# Mutating an antibody Fv against holo-[acyl-carrier-protein] synthase

Target, bacterial holo-[acyl-carrier-protein] synthase: MTIVGIGVDLVKISRIQEMTARWGPRFLDRVFTPTEQAYCLHRKAPHVHLSARFAVKEAILKALGTGLRMGTRWREIETINNPAGKPEVKLWGRTRELADARNVADVFASITHDHDYSIAQVILVTNQ

Starting Fv, numbered sequentially along each chain: VH: EVQLVESGAEVKKPGSSVKVSCKASGYNFRIRAIHWVRQAPGQGLEWMGGILALFKKTYYAQKFQGRVTITADESTSTAYMELSSLRSEDTAVYYCARSLGIYGSYFDVWGQGTTVTVSS VL: QSALTQPASVSGSLGQSVTISCTGTSSDVEDFDSGSWYQQHPGKAPNLMIYEDNRPSGVSNRFSGSKSGNTASLTISGLQAEDEADYYCSSDGSDNTVVFGGGTKLTVL

Backbone model:
């Protein structure tokens, strides 16, 4: 098992609130999957959880060595907590294709946050 | 089970108003937009507007701006659509529908439809 | 006035495939990737068949969606009599509005 990419991202929690206020609820639909929205919006501090998932999306793009480009979308990077509360990342669409081209077999993610920021780190690994 | 139940059929005179209700159950009403879509006899679907209770925001199709009012009552999980200054061409079935996500054009649950007849 | 153009009717034979197109005009459908497809039988509410590249739970895998440029397509394979219905595409419009296509009547021969 070999590391093929590492990404880290720091997201100011207020940014998610500001974008939602500016662009309306459609912003959330464009960035987050229905599953991500359902999880986050039922939490006591929804913007904390949304910013954490946004940080995962950014970290994945950094780990793949791509920025957000035509052909990739925020909703192609989905974070789902398993029953133990650990974040698991699923890749879809063009982002999955880019990961497959680099022989990514698994994705590991870790998330933390404070009052002002959420941070996510991801590691992409291959099966050798 | 997720359901949207609309109010009963209405017969109205030109110039009057109609208010159709849409009672939601089986999910968190606040976090999914309710949209209103009408269909005149033999015609296609026509989006009228939508409301998202979470942000207390309402959006209208330009065609209906000034004649339609969409509201929501969170305590009863009920959305309302009121259309004023009715004319015969407003005769249609009026549907409410729920967004699959928070807001957008993906309507996964529909009410049964409310027939509004505007007779001259 | 719909910004999404669909043919008024299409037909296909039992067991064959049929494709229904939905073409967006310029700016109001820039985010066409957020499109959806609905099936409506007479006297019934519409039923969501496709949203983006996905099928809702319970929708037959005979229904598939695709897009190329500003045109979305609904393909129905293994055509059955029950598929005879009206079909509508939908997309996001400007300022959080929603747009429907004019609808396509599918006749199964």
């Amino acid at each position: 098992m070999t590391i093929v990419g590492i990404g880290v991202d720091l997201v100011k929690i207020s940014r998610i609130q500001e974008m939602t206020a500016r662009w309306g609820p459609r912003f959330l639909d464009r960035v987050f999957t229905p599953t991500e929205q359902a999880y986050c919006l039922h939490r006591k501090a929804p913007h904390v959880h949304l910013s954490a998932r946004f940080a995962v999306k950014e970290a994945i793009l950094k780990a793949l060595g791509t920025g957000l480009r035509m052909g990739t979308r925020w909703r192609e990077i989905e974070t789902i907590n398993n029953p133990a509360g650990k974040p698991e990342v699923k890749l879809w669409g063009r982002t999955r294709e880019l990961a497959d081209a680099r022989n990514v077999a698994d994705v590991f993610a870790s998330i933390t946050h404070d009052h002002d920021y959420s941070i996510a780190q991801v590691i992409l690994v291959t099966n050798q | 089970e997720v359901q949207l139940v609309e109010s009963g059929a209405e017969v109205k005179k030109p110039g009057s108003s109609v208010k159709v209700s849409c009672k939601a159950s089986g999910y968190n009403f606040r976090i999914r937009a309710i949209h209103w879509v009408r269909q005149a006899p033999g015609q296609g679907l026509e989006w009228m507007g939508g409301i998202l209770a979470l942000f207390k925001k309402t959006y209208y199709a330009q065609k209906f701006q000034g004649r339609v009012t969409i509201t929501a009552d969170e305590s009863t999980s009920t959305a309302y659509m009121e259309l004023s200054s009715l004319r015969s061409e407003d005769t249609a079935v009026y549907y409410c529908a729920r967004s699959l996500g928070i807001y957008g054009s993906y309507f996964d649950v529909w009410g049964q439809g409310t027939t509004v007849t505007v007779s001259s | 006035q719909s910004a999404l153009t669909q043919p008024a009717s299409v037909s296909g034979s039992l067991g064959q495939s049929v494709t229904i197109s939905c073409t967006g005009t310029s700016s109001d459908v820039e985010d066409f990737d957020s499109g959806s497809w609905y099936q409506q039988h007479p006297g019934k509410a519409p039923n969501l068949m496709i949203y983006e590249d996905n099928r809702p739970s319970g929708v037959s895998n005979r229904f598939s969606g695709s897009k190329s440029g500003n045109t979305a397509s609904l393909t129905i394979s293994g055509l059955q009599a029950e598929d005879e219905a009206d079909y509508y595409c939908s997309s996001d419009g400007s300022d959080n509005t929603v747009v429907f296509g004019g609808g396509t009547k599918l006749t199964v021969l």

All structures and binding effects here are predictions from modelled interfaces, not measurements.

## Step 1: heavy-chain Gly101Glu / light-chain Thr97Asp

Problem: What do new acids in CDR-H3 and CDR-L3 do?

Solution: The variant is predicted to bind worse, so the starting design remains the template. Gly101 grazes target Asp29 and Gln37, and Thr97's backbone hydrogen-bonds to target Arg26. The mutant has no reliable pose, though repulsion between Glu101 and Asp29 is plausible.

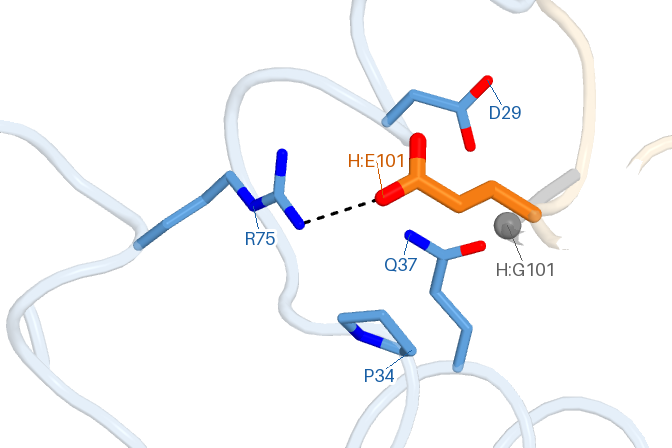
Heavy-chain Gly101Glu near target Asp29 and Gln37, with the old residue gray, the new orange and the target blue. Only one of the repeated predictions is pictured each time, with dashes for its possible hydrogen bonds; the description keeps to bonds found in a majority of the models.

## Step 2: heavy-chain Ile102Trp / light-chain Asn96Asp

Problem: How does a bulkier CDR-H3 fare with an added acid in CDR-L3?

Solution: It comes out behind in the prediction. Ile102 rests against target Leu28, Gln37 and Leu41, and Asn96 against target Arg26. Tryptophan may be too large, but the mutant cannot be placed confidently.

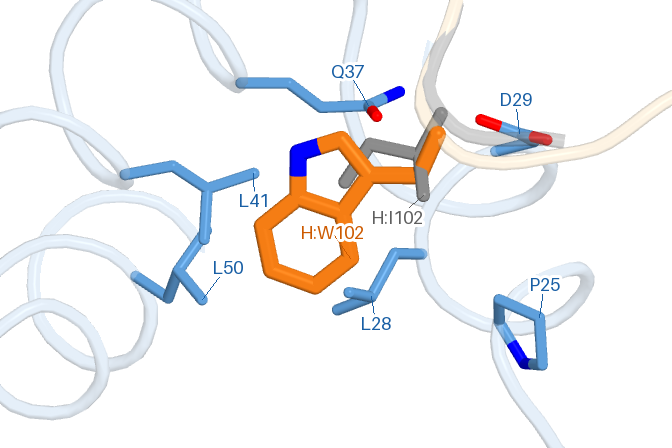
Heavy-chain Ile102Trp laid onto the template's pose, near target Leu28, Gln37 and Leu41.

## Step 3: heavy-chain Ile31Leu / light-chain Thr97Gln

Problem: What follows from different branching in CDR-H1 and a longer side chain in CDR-L3?

Solution: The pair is expected to hurt. Ile31 brushes target Leu41 and His42, while Thr97 bonds to target Arg26. Without a dependable new pose, the contacts offer no explanation.

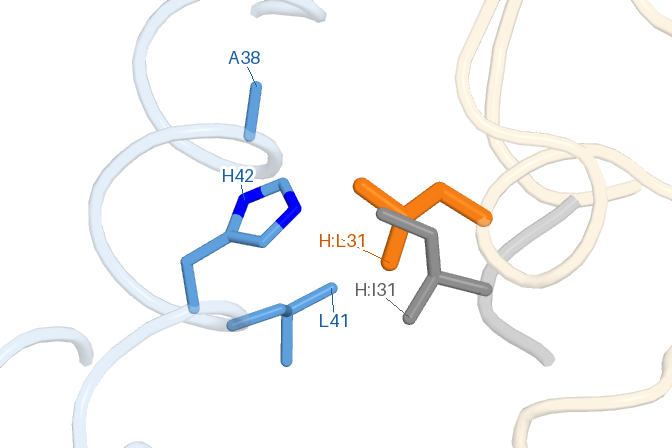
Heavy-chain Ile31Leu beside target Ala38, Leu41 and His42.

## Step 4: heavy-chain Phe55Arg / light-chain Asn96Asp

Problem: Do charges in CDR-H2 and CDR-L3 help or hurt?

Solution: This is a poorer predicted binder, with an uncertain pose. Phe55 covers target Thr20, Pro25 and Leu28, a largely nonpolar patch that probably suits arginine badly. Asn96Asp may also contribute.

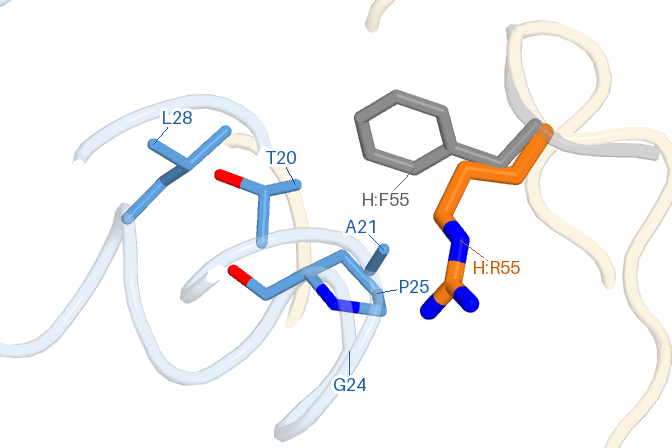
Heavy-chain Phe55Arg laid onto the template's pose, near target Thr20, Pro25 and Leu28.

## Step 5: heavy-chain Tyr106Asp / light-chain Thr97Ser

Problem: What if CDR-H3 trades a ring for an acid and CDR-L3 loses a methyl group?

Solution: Predicted binding is about the same, and the template stays. Ser97 keeps the backbone hydrogen bond to target Arg26. Tyr106's faint contact with target Arg75 disappears, as does light-chain Asn96's packing against Arg26, at little apparent net cost.

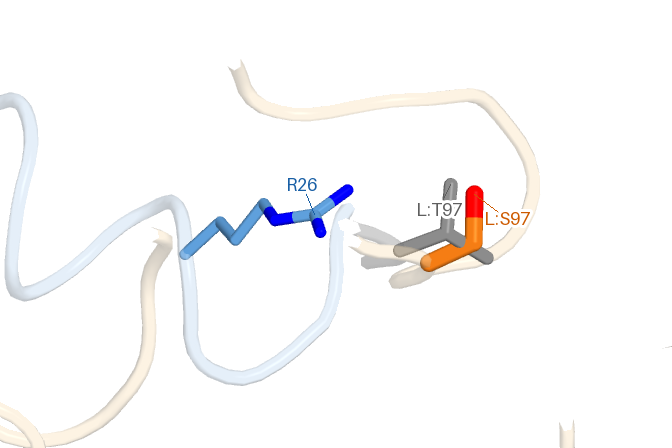
Light-chain Thr97Ser beside target Arg26.

## Step 6: light-chain Gly93Ala/Asn96Trp

Problem: What does enlarging two CDR-L3 residues do?

Solution: The modelled interface deteriorates, leaving no trustworthy pose. In the template, Gly93's backbone bonds to target Arg26 and Asn96 lies against it. Alanine may restrict the loop, or tryptophan may crowd it.

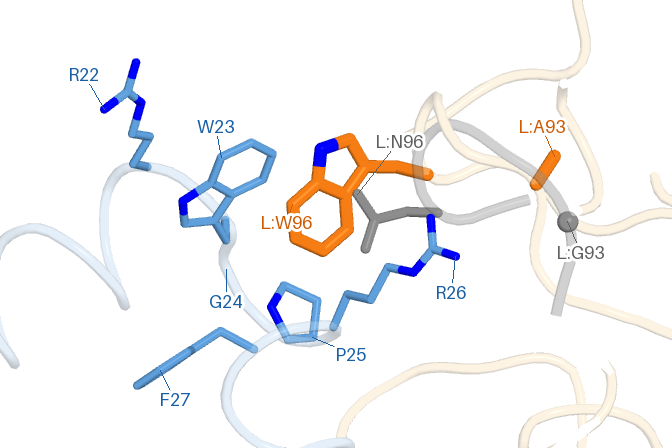
Light-chain Gly93Ala/Asn96Trp near target Trp23, Pro25 and Arg26.

## Step 7: heavy-chain Ile102Ala

Problem: What happens when this CDR-H3 side chain shrinks to a methyl group?

Solution: The variant is predicted to bind better and becomes the template. Ala102 gives up packing against target Leu28, Gln37 and Leu41 but keeps the backbone hydrogen bonds to target Asp29 and Gln37. The backbone seems to matter most here, and a small side chain may let the loop settle more comfortably.

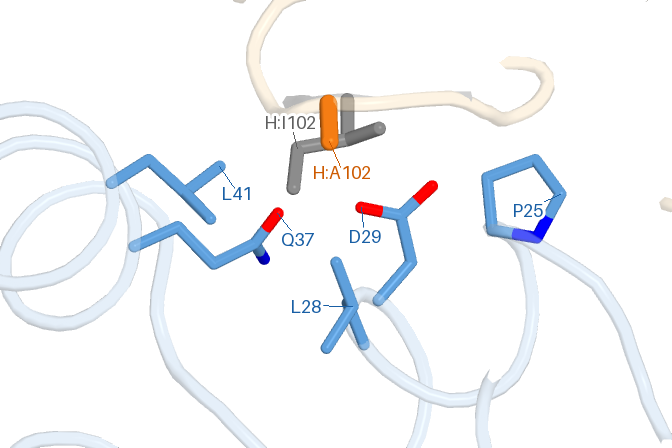
Heavy-chain Ile102Ala among target Leu28, Asp29, Gln37 and Leu41.

## Step 8: heavy-chain Tyr103Asn

Problem: How does a small amide compare with this CDR-H3 ring?

Solution: It comes out far behind in the prediction. Tyr103 lies against target Pro25 and bonds through its backbone to target Asp29. The mutant's placement is unresolved, but aromatic rings pack well against proline, so losing the ring is a likely cause.

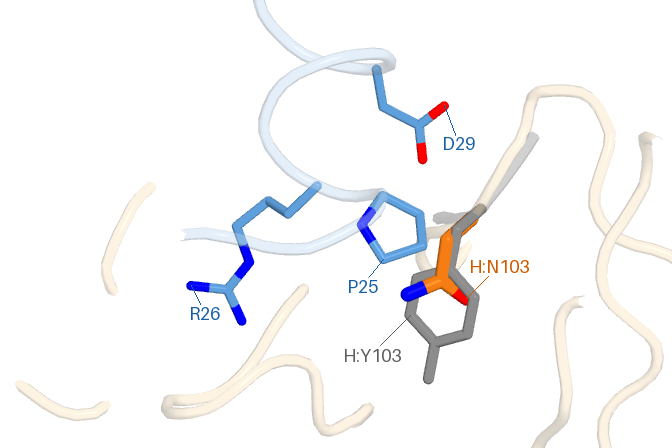
Heavy-chain Tyr103Asn near target Pro25, Arg26 and Asp29.

## Step 9: heavy-chain Gly104Ile / light-chain Asp92Leu

Problem: What do aliphatic side chains do at these CDR-H3 and CDR-L3 positions?

Solution: They are expected to hurt. Ile104 loses glycine's backbone hydrogen bond to target Asp29. Leu92 still touches target Arg26 but cannot form aspartate's salt bridges to it and target Arg30. Hydrogen bonds from light-chain Gly93 and Asn96 to Arg26 also vanish, as does heavy-chain Leu100's contact with target Pro34. Either mutation could be responsible.

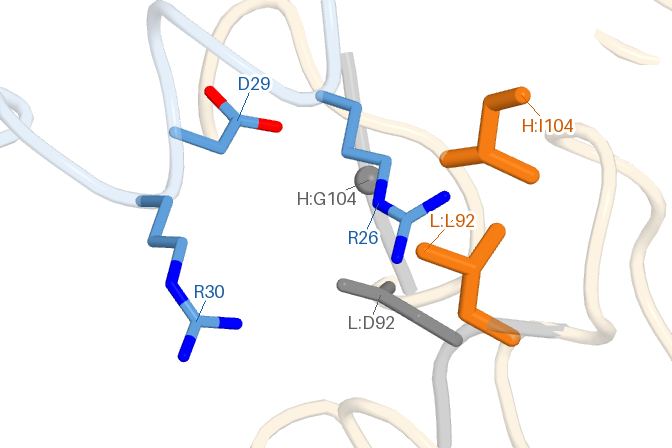
Light-chain Asp92Leu and heavy-chain Gly104Ile with target Arg26, Asp29 and Arg30.

## Step 10: heavy-chain Ile31Lys / light-chain Thr97Glu

Problem: How do a base in CDR-H1 and an acid in CDR-L3 fare?

Solution: The result is a far poorer predicted binder, with no convincing pose. Template Ile31 now packs against target Leu41 and His42, where a charge may be unwelcome. Replacing Thr97 could also disturb its backbone bond to target Arg26.

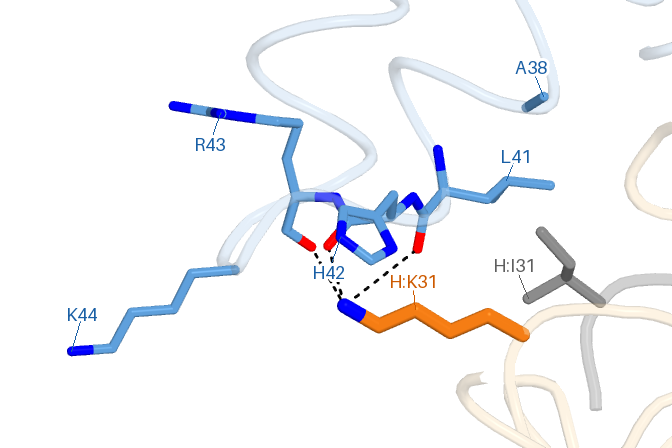
Heavy-chain Ile31Lys near target Ala38, Leu41 and His42.

## Step 11: heavy-chain Tyr106Phe / light-chain Asn96Phe

Problem: What comes of placing phenylalanine in both CDR-H3 and CDR-L3?

Solution: The modelled interface improves, and both mutations join the template. Phe96 gives up hydrogen bonds to the backbone of target Trp23 and Arg26, but packs against target Pro25 as well as Arg26. Phe106 loses tyrosine's hydrogen bond to target Arg75.

Heavy-chain Ile31, Phe55 and Ala102 gain packing against target Ala38, Gly24 and Leu28, respectively. Other contacts lapse, including light-chain Asp33's salt bridge to target Arg73. Nonpolar packing may outweigh the lost polar bonds, though neither mutation can be credited alone.

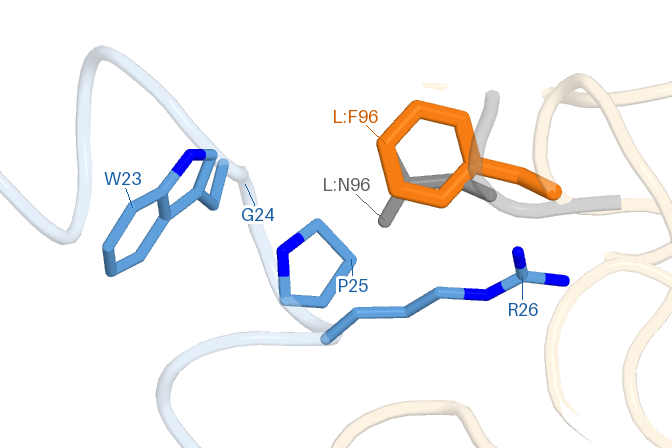
Light-chain Asn96Phe beside target Trp23, Pro25 and Arg26.

## Step 12: heavy-chain Tyr103Trp / light-chain Asp92Gln

Problem: What if a CDR-H3 ring grows while CDR-L3 loses a charge?

Solution: This better predicted binder becomes the template. Trp103 keeps the packing against target Pro25 and the backbone bond to target Asp29, and heavy-chain Ala102 now reaches Pro25 too. Gln92 loses the packing and salt bridge with target Arg26, whose backbone partner switches from light-chain Thr97 to Ser94. The larger ring may cover Pro25 better, but its effect is not isolated.

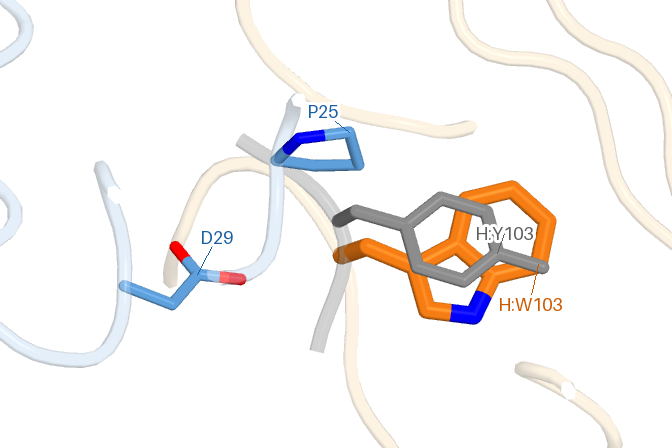
Heavy-chain Tyr103Trp with target Pro25 and Asp29.

## Step 13: heavy-chain Gly104Tyr

Problem: How does a ring fare in place of this CDR-H3 glycine?

Solution: The variant is predicted to bind worse. Gly104 only skims target Asp29, whereas Tyr104 packs against and hydrogen-bonds to both Asp29 and target Arg75. These gains do not explain the result; loop strain is one possibility.

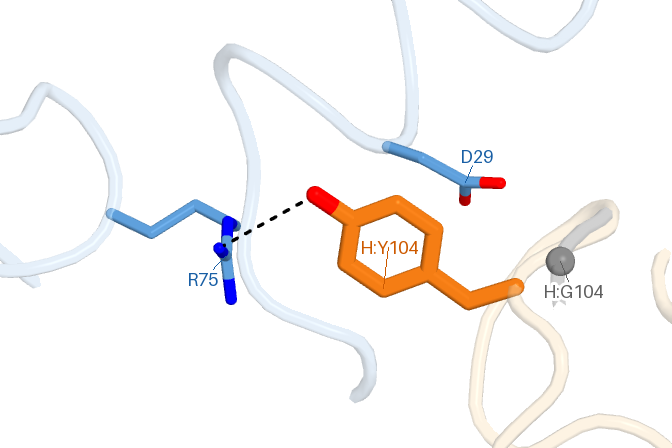
Heavy-chain Gly104Tyr near target Asp29 and Arg75.

## Step 14: heavy-chain Arg30Lys

Problem: What does exchanging basic residues in CDR-H1 do?

Solution: The prediction is essentially unchanged, and the template stays. Neither side chain makes lasting contact with the target, which probably explains the tie.

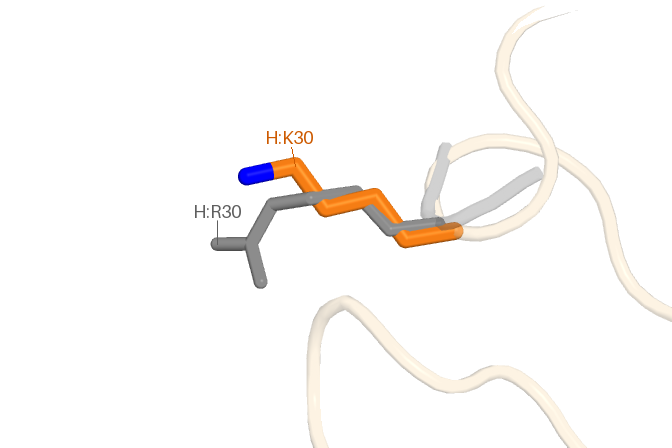
Heavy-chain Arg30Lys, with no target residue close enough to draw.

## Step 15: heavy-chain Gly101Lys

Problem: What does a long, basic side chain do here in CDR-H3?

Solution: The modelled interface deteriorates sharply. Gly101 lightly touches target Asp29, Pro34 and Gln37. Lys101 packs against the first two and bonds to Asp29's backbone, but brings its charge near target Arg75, while heavy-chain Ala102 loses its packing against target Leu28. Repulsion and crowding are plausible causes.

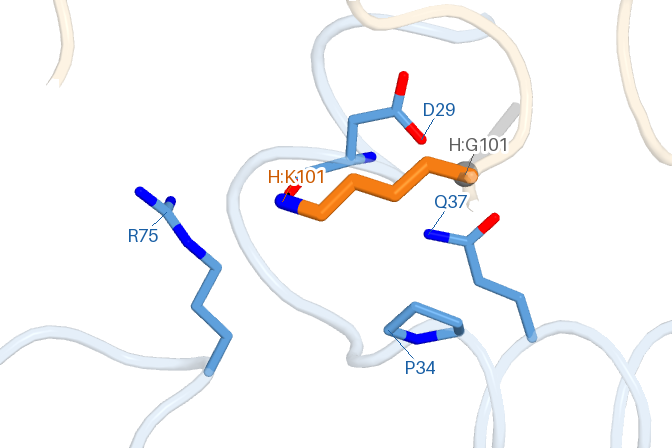
Heavy-chain Gly101Lys among target Asp29, Pro34, Gln37 and Arg75.

## Step 16: heavy-chain Ile31Met / light-chain Val29Tyr

Problem: How do longer side chains in CDR-H1 and CDR-L1 fare?

Solution: The variant is predicted to bind far worse. Met31 keeps target Leu41 but trades target Ala38 for Pro46, and the pose shifts. Despite some new contacts, heavy-chain Leu54, Phe55 and Ala102 lose packing against target Leu41, Leu28 and Pro25, respectively. Light-chain position 29 has no stable target contact before or after, but could act indirectly.

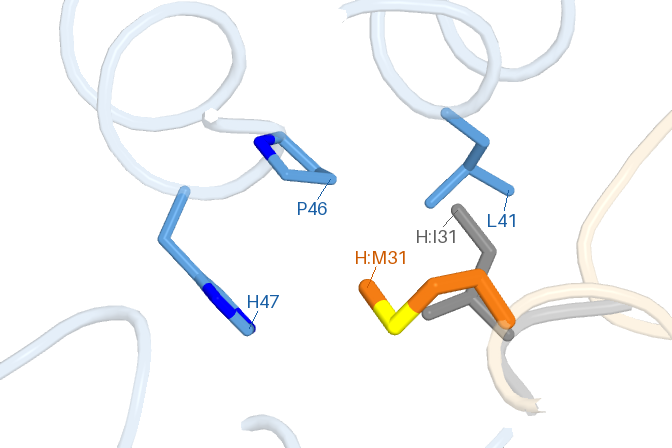
Heavy-chain Ile31Met near target Leu41, Pro46 and His47, with the template laid onto the new pose.

## Step 17: heavy-chain Gly104Ile

Problem: What does this CDR-H3 mutation do on its own?

Solution: It comes out behind in the prediction. Ile104 turns glycine's light touch on target Asp29 into packing and a backbone hydrogen bond. As with tyrosine, added contact does not help, suggesting that the loop relies on glycine's small size or flexibility.

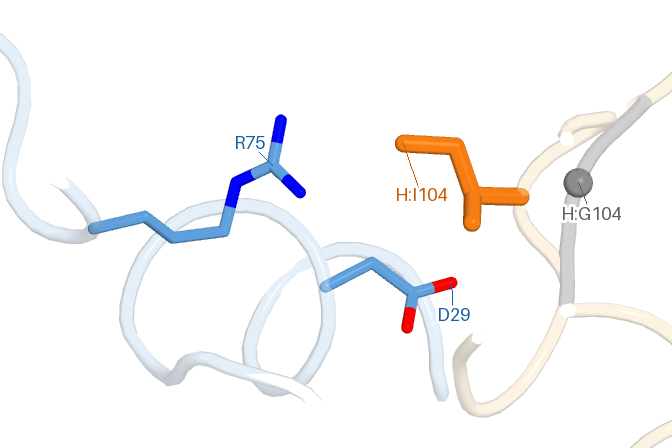
Heavy-chain Gly104Ile near target Asp29 and Arg75.

## The final design

The best design comes from step 12 and is predicted to bind far better than the start, with a confidently modelled interface. It carries heavy-chain Ile102Ala/Tyr103Trp/Tyr106Phe and light-chain Asp92Gln/Asn96Phe.

Final sequence: VH: EVQLVESGAEVKKPGSSVKVSCKASGYNFRIRAIHWVRQAPGQGLEWMGGILALFKKTYYAQKFQGRVTITADESTSTAYMELSSLRSEDTAVYYCARSLGAWGSFFDVWGQGTTVTVSS VL: QSALTQPASVSGSLGQSVTISCTGTSSDVEDFDSGSWYQQHPGKAPNLMIYEDNRPSGVSNRFSGSKSGNTASLTISGLQAEDEADYYCSSQGSDFTVVFGGGTKLTVL

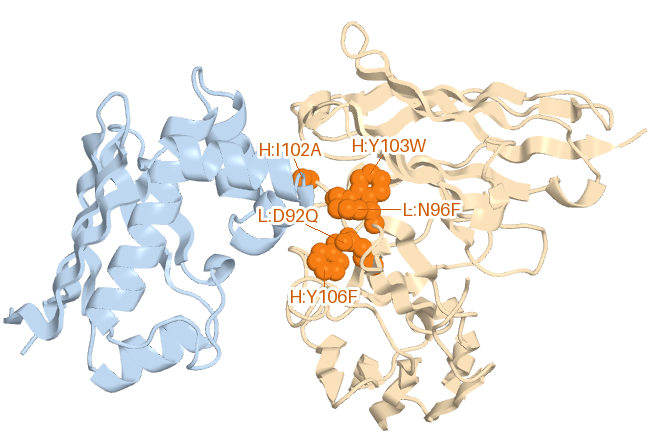
The final complex, with the target pale blue, the binder pale orange and the mutated side chains as orange spheres.

## What this target wants

The predictions favor nonpolar, largely aromatic cover around target Pro25, supplied by heavy-chain Leu52, Phe55 and Trp103 and light-chain Phe96. They also favor a small residue at heavy-chain 102, whose backbone bonds to target Asp29 and Gln37, and glycine at heavy-chain 101 and 104. Aliphatic heavy-chain Ile31, Leu54 and Leu100 cover the target helix bearing Pro34, Ala38 and Leu41.

The light chain meets the target's arginines: Phe32 lies against Arg26 and Arg30, Ser94's backbone bonds to Arg26, and Glu52 forms salt bridges with Arg73 and Arg75. An acid at light-chain 92 appears dispensable.

The predictions argue against enlarging those CDR-H3 glycines, even when that adds contacts, and against removing the ring at heavy-chain 103. Paired mutations suggest, less firmly, keeping heavy-chain Ile31 and avoiding charge at heavy-chain 55 and light-chain 96.